# Design review: a nanobody against a ribosomal subunit interface protein

The target is a ribosomal subunit interface protein from Bacteria candidate phyla, possibly a single domain of it. Every structure and outcome here is computed, and none comes from an assay.

Target sequence: MEKNITLKEVTITPTRRERIEKKIDKLEKFFDNIISVNVLLEKDNTRYIAEIRTHLGHKTITAKKQAYNLSAAIDNVYKKIKREISEYKTRIRKK

Starting nanobody, numbered sequentially along the chain: QVQLQESGGGLVQAGGSLRLSCTYSGQRFRPNYVGWFRQAPGKERETVATIDTDFGTTQYADAVKGRFTISRDNAKDTVYLEMNSLKPEDTAVYYCASAGWLSRRRRFTNWGQGTQVTVSS

The two are predicted to dock like this:
Amino acid sequence: MEKNITLKEVTITPTRRERIEKKIDKLEKFFDNIISVNVLLEKDNTRYIAEIRTHLGHKTITAKKQAYNLSAAIDNVYKKIKREISEYKTRIRKK
Amino acid sequence: QVQLQESGGGLVQAGGSLRLSCTYSGQRFRPNYVGWFRQAPGKERETVATIDTDFGTTQYADAVKGRFTISRDNAKDTVYLEMNSLKPEDTAVYYCASAGWLSRRRRFTNWGQGTQVTVSS
């Protein structure tokens, strides 16, 4: 699984980036056949925007969340992408 | 996907200096790690230097420590390799490559086309 985190107008510590990386790595434990995960963290005025784009071969799933706190934006987008991948995988298994 | 383009190769006399550039232009997603690699004729490709583009943390092959410097300029989406005190054994095709974050082993999956560096006696 290829993984990348891009920071735009956002500063984090190496420890914080490592924690985010570990959270995203958990997607491999829940789902097989994830080809790539790209994470974008940016700040727009007073809000943090977190986006996760996953490539699953024939499908790309993108989730995006905003919050006034970076941790909240990350937690919310992770929860959303995990749910959307899960729903997609369940759907294709029933076929 | 990140596209990488090397530049700055050429012919230089032993003891000379050269600066290579690796540009990953226009991409929404910046690579977390960029590395320089080299391959001389009949030899395996080897790591020269790597850099974490966010924090600037570097690693070097023993053969180039003290002579080569890797750096980044995120405003220009560019990573540099400054090569000083060049030796004929530094002659090789130099490749730029990028990777996302790595677990225990670095895997560079996006590669440039390479640029020739030739160091004459």

The nanobody's CDR1 lies along the target's N-terminal strand and reaches across the sheet to Leu40, Glu51 and Arg53. CDR2 gathers around the target's helical Arg17. In CDR3, Trp101 hydrogen-bonds backbone to backbone with the target's Lys3, packs against Lys3, Asn4, Ile5, Glu21 and Ile24, and hydrogen-bonds to Asp25. Substitutions always refer to the binder, and each round builds on the best design so far.

## CDR1 and the target's sheet

In a word, the prediction for R28F/D54E is worse. The binder's Arg28 and Asp54 form salt bridges with the target's Glu51 and Arg17, respectively. Phenylalanine removes one charge and glutamate extends the other's reach. The variant has no reliable pose, and either change could be responsible.

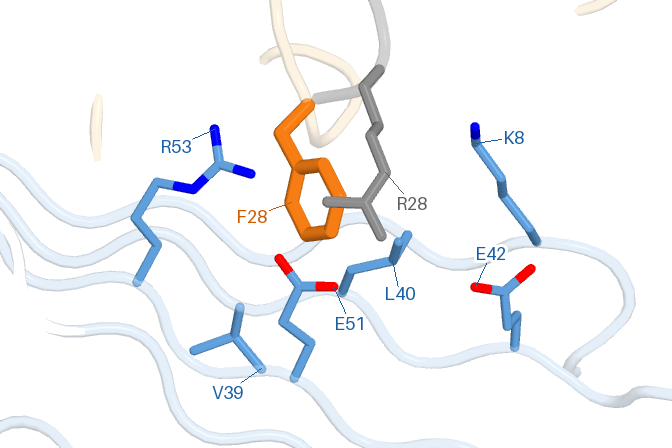
R28F overlaid on the earlier pose near target Leu40, Glu51 and Arg53, with the old side chain gray, the new one orange and target residues blue. Each close-up shows one of several predicted models, with close polar atoms joined by dashes; the description keeps to bonds found in a majority of the models.

When R30Y/N110Y is introduced, the modelled complex is weaker. The binder's Arg30 bonds through its backbone to the target's Asn4 and Thr6, while Asn110 only grazes Glu2. Tyrosine could keep those backbone bonds, so the contacts don't explain the uncertain placement.

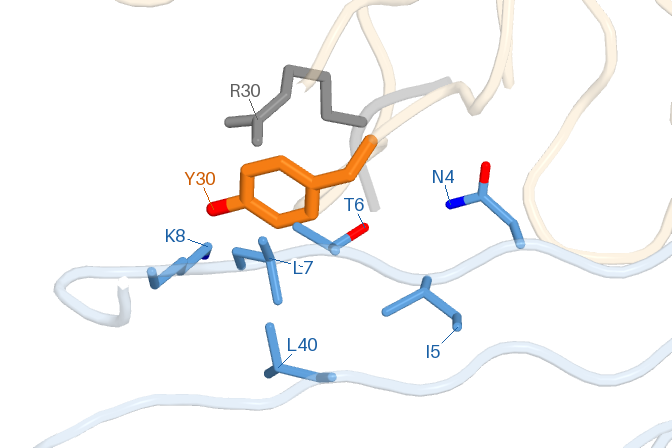
R30Y overlaid on the earlier pose near target Asn4, Thr6 and Leu7.

In the R30Y/G100A variant, the binder's predicted hold is weaker, with no dependable pose. Gly100 skims the target's Lys3 and Asn4, where a methyl group might crowd the loop. Tyr30 is a shared suspect with the previous round, but neither isolates it.

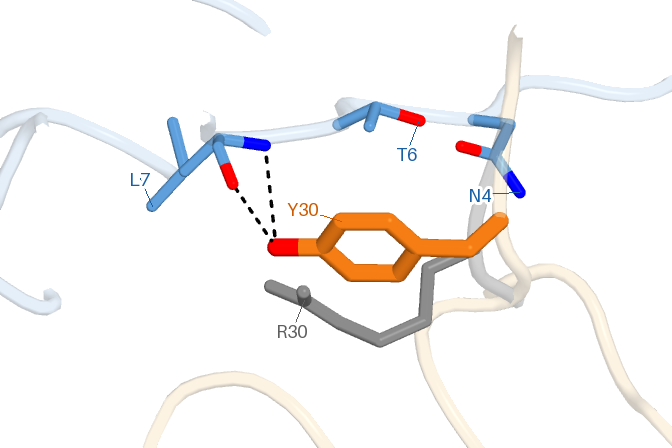
R30Y beside target Asn4, Thr6 and Leu7.

Between the best design so far and R28K, the prediction favors the former. Lysine keeps the charge, yet the pose becomes uncertain. Pairing with the target's Glu51, close to its positive Arg53 and Lys64, may take arginine's reach and broad hydrogen-bonding group.

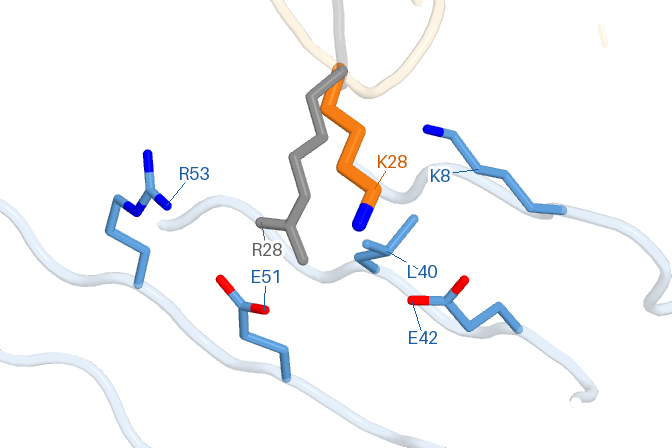
R28K overlaid on the earlier pose near target Leu40, Glu51 and Arg53.

The computed verdict on Y33I is worse. The binder's Tyr33 hydrogen-bonds to the target's Arg17. Isoleucine has neither hydroxyl nor ring, which may be why the variant finds no clear placement.

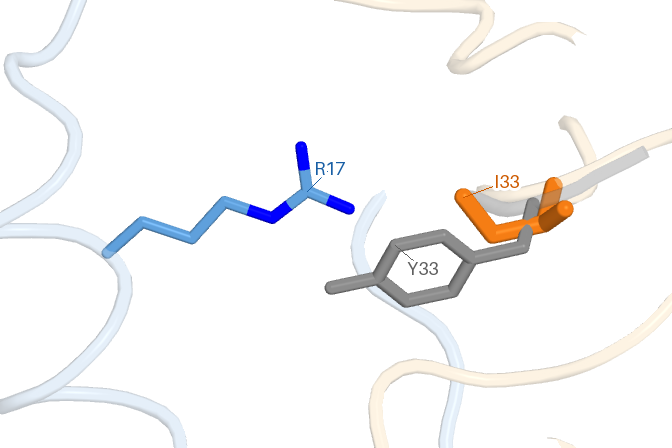
Y33I beside target Arg17.

With F29L, the predicted complex is weaker and its geometry unresolved. The binder's Phe29 rests on the target's Asn38, Val39, Leu40 and Arg53. Leucine is also hydrophobic, so this patch seems to need a broad, flat ring as well.

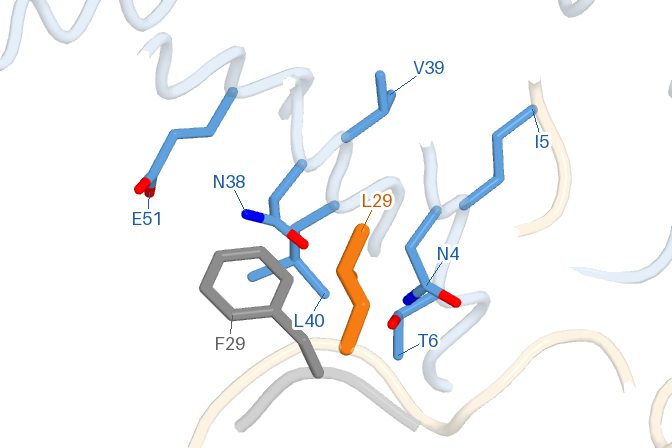
F29L overlaid on the earlier pose near target Asn38, Val39 and Leu40.

The F29H/N110R variant has a weaker modelled hold and no settled pose. Histidine offers the same patch a smaller, more polar ring. Arginine at 110 could in principle pair with the target's Glu2, but the two effects cannot be separated.

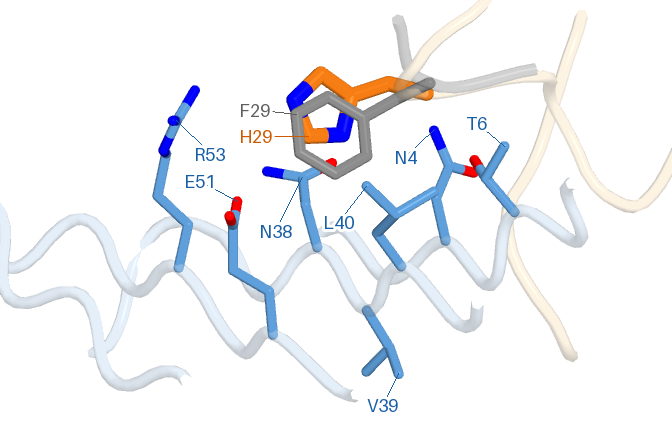
F29H near target Asn38, Leu40 and Arg53.

## The helix face and the strand beside it

Set against F29N/F55M, the best design so far is the better predicted binder. The variant, which cannot be placed reliably, gives up both the ring on the sheet and Phe55, which covers the target's Thr13, Pro14 and Arg17. Either loss could matter.

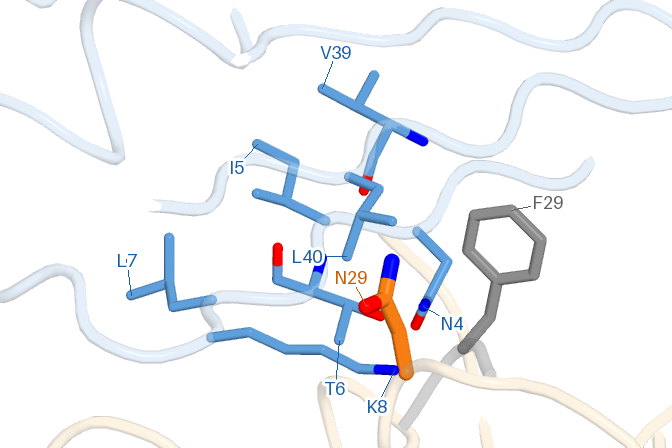
F29N overlaid on the earlier pose near target Thr6, Val39 and Leu40.

For N32Y, the one-word prediction is worse. The binder's Asn32 packs on the target's Asn4, bonds to it through its own backbone, and hydrogen-bonds to the backbone of Ile5. Tyrosine yields no trustworthy pose and probably cannot reproduce that close polar fit.

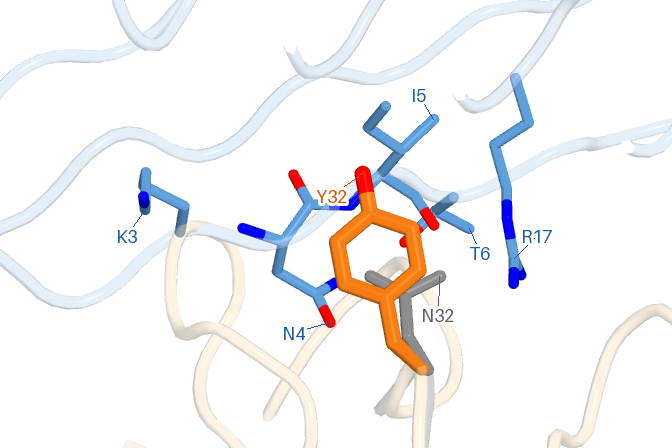
N32Y overlaid on the earlier pose near target Asn4, Ile5 and Arg17.

Introducing F55M alone weakens the computed complex and leaves its arrangement in doubt. Flexible methionine is presumably a poor replacement for an aromatic face against the target's Pro14 and Arg17.

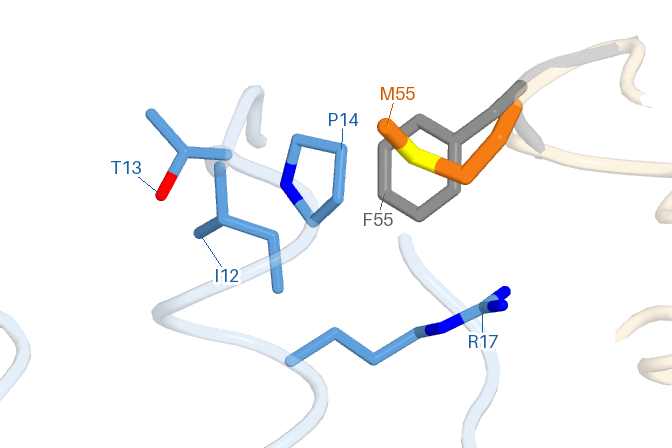
F55M overlaid on the earlier pose near target Thr13, Pro14 and Arg17.

In the N32S/A99P variant, the expected hold is weaker. Serine may be too short to reach the target's Ile5 backbone, while proline could distort CDR3 where Ala99 brushes Asn4. Without a firm pose, both explanations stay open.

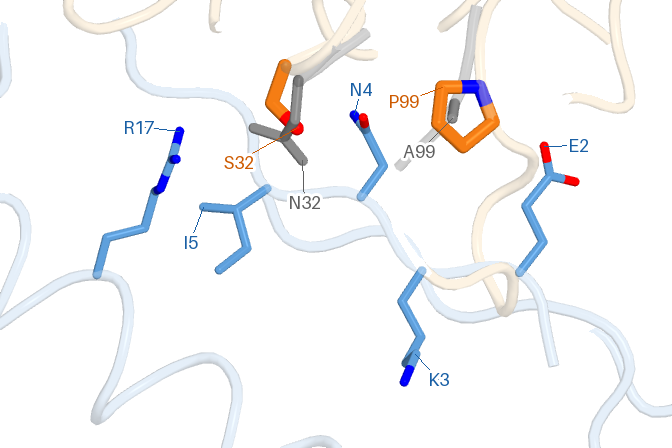
N32S/A99P overlaid on the earlier pose near target Lys3, Asn4 and Ile5.

## Polar contacts along the N-terminal strand and Arg17

Of the best design so far and T109D, the former is predicted to bind better. The binder's Thr109 hydrogen-bonds to the target's Glu2. Aspartate would put like charges together, a plausible reason the pose turns uncertain.

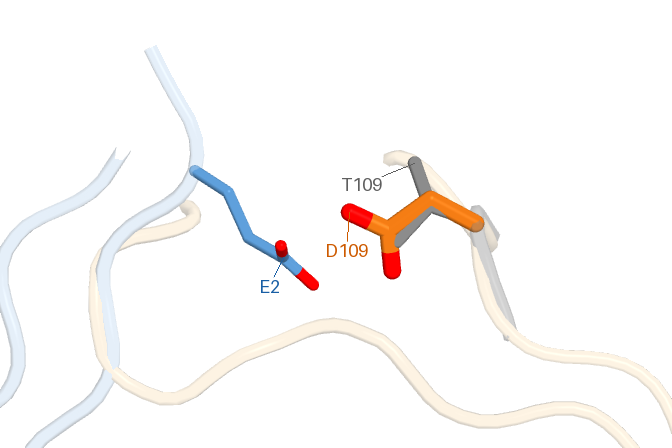
T109D overlaid on the earlier pose near target Glu2.

Summed up in a word, R30K/P31T is computed to be worse, and its placement is unclear. Lysine keeps the charge at position 30. Pro31 hardly meets the target's Asn4, but replacing it may loosen CDR1.

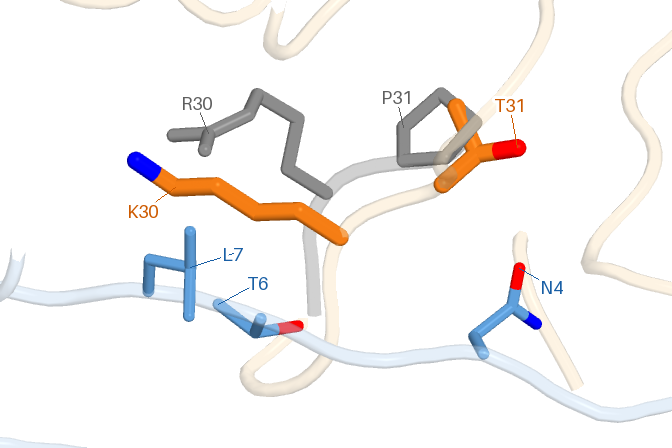
R30K/P31T beside target Asn4, Thr6 and Leu7.

When F29Q/D52Q is introduced, the predicted complex is weaker and poorly defined. The binder loses its ring on the sheet and Asp52's salt bridge to the target's Arg17, so the cost cannot be assigned to one.

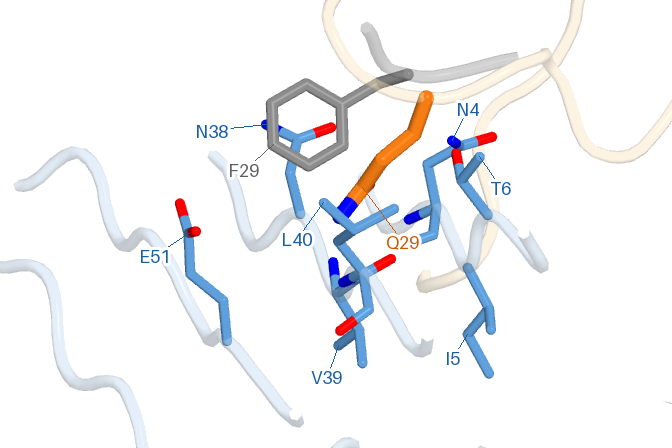
F29Q overlaid on the earlier pose near target Asn38, Val39 and Leu40.

With D52N, the modelled hold is weaker, again without a reliable pose. Asparagine nearly matches aspartate's shape, which suggests that the charge facing the target's Arg17 is what counts.

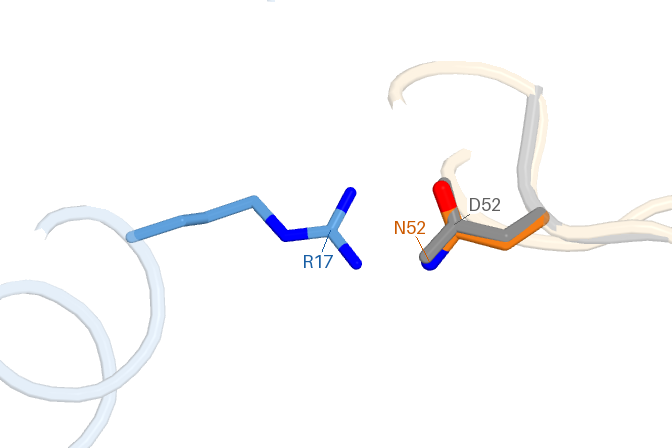
D52N overlaid on the earlier pose near target Arg17.

Of the best design so far and R30K, the better predicted binder is the variant, which is carried forward. Lys30 keeps the backbone bond to the target's Thr6 and now packs against it, although the backbone bonds from binder positions 30 and 32 to Asn4 disappear. Closer packing may outweigh those losses, but the contacts don't settle it. The result also points to P31T as the liability in the earlier pair.

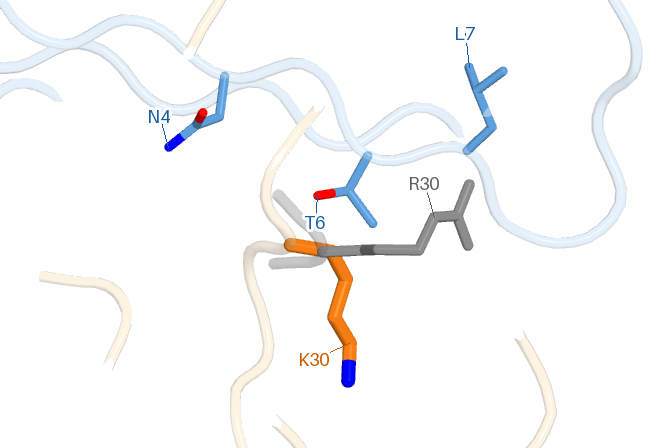
R30K beside target Asn4, Thr6 and Leu7.

## Positions 28 and 54, facing sheet and helix

The prediction for R28E, made on the Lys30 design, is far worse, with no credible pose. Glutamate might suit the target's Arg53 and Lys64, but it replaces the salt bridge to Glu51 with likely repulsion.

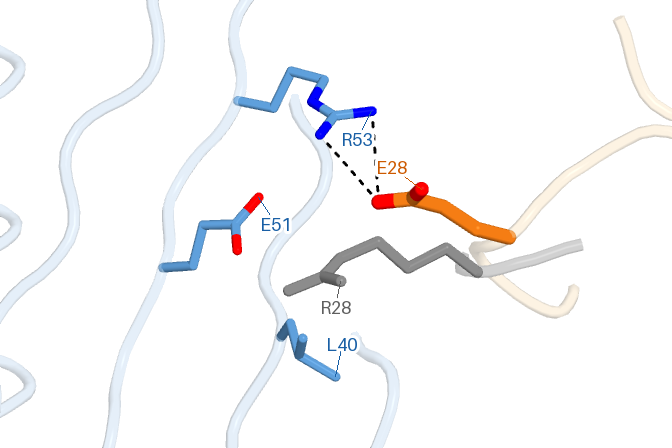
R28E near target Leu40, Glu51 and Arg53.

With R28S/D54S, the computed complex is far weaker and cannot be positioned with confidence. Serines can form neither salt bridge, to the target's Glu51 or Arg17. Earlier rounds make losing Arg28 a sufficient explanation, so this says little about position 54.

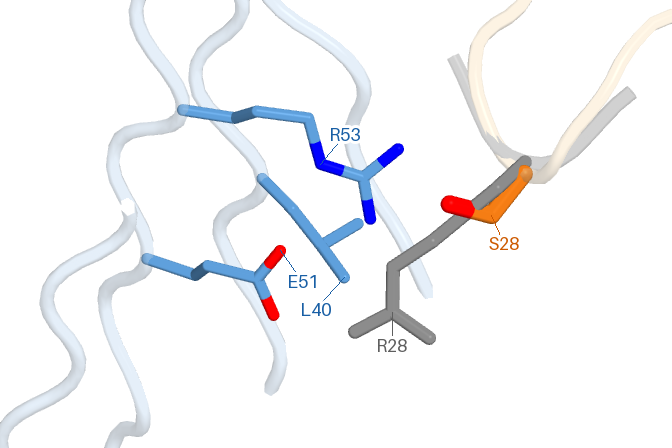
R28S near target Leu40, Glu51 and Arg53.

In the D54L/L102R variant, the predicted hold is far stronger, and both substitutions are kept. Leu54 trades the salt bridge for packing on the target's Ile5, Leu7 and Arg17, while the binder's Asp52 still supplies a countercharge. Arg102 only skims the target's Met1 and Lys3, much as Leu102 skimmed Lys3.

The binder's Asn32 regains its backbone bond to Asn4 and adds packing on Ile5, while Phe29 loses contact with Val39 and Phe55 with Thr13. Hydrophobic packing between strand and helix is the likeliest source of the gain, though neither substitution is tested alone.

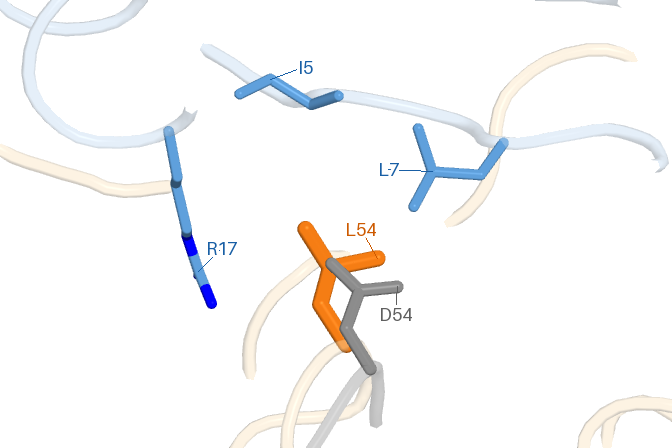
D54L beside target Ile5, Leu7 and Arg17.

## The resulting design

The best design overall carries R30K/D54L/L102R. It has a confidently modelled interface and is predicted to bind far better than the start.

Final sequence: QVQLQESGGGLVQAGGSLRLSCTYSGQRFKPNYVGWFRQAPGKERETVATIDTLFGTTQYADAVKGRFTISRDNAKDTVYLEMNSLKPEDTAVYYCASAGWRSRRRRFTNWGQGTQVTVSS

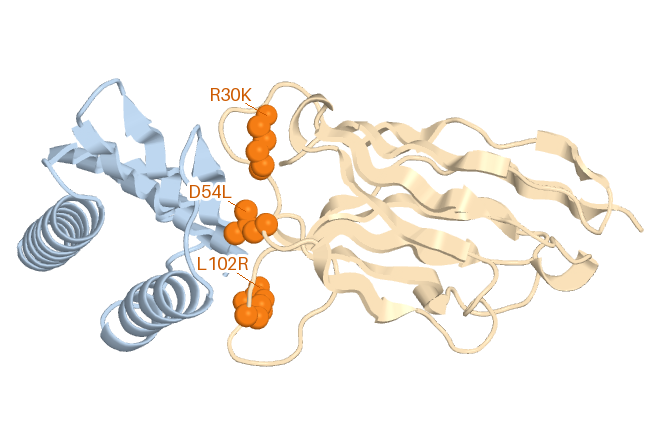
The whole final complex, with the target pale blue, the binder pale orange and the side chains changed by R30K/D54L/L102R as orange spheres.

## What this target wants

On the target's sheet, the predictions favor arginine at binder position 28, paired with Glu51, and phenylalanine at 29, lying on Asn38, Leu40 and Arg53. Along the N-terminal strand, they favor Lys30 against Thr6, Pro31 retained, and Asn32 bonding to Asn4 and Ile5. The binder's neutral, polar Thr109 and Asn110 both hydrogen-bond to Glu2 in the final model.

Around the target's Arg17, they favor Tyr33's hydrogen bond, Asp52's negative charge and Phe55's ring. Leucine at 54, reaching the target's Ile5 and Leu7, is supported only in combination with Arg102. The binder's Trp101 spans strand and helix, but is never varied.

The predictions argue against acids facing the target's Glu2 or Glu51, nonaromatic replacements at binder positions 29, 33 and 55, and a bulky ring at 32. Even conservative substitutions are disfavored at 28 and 52.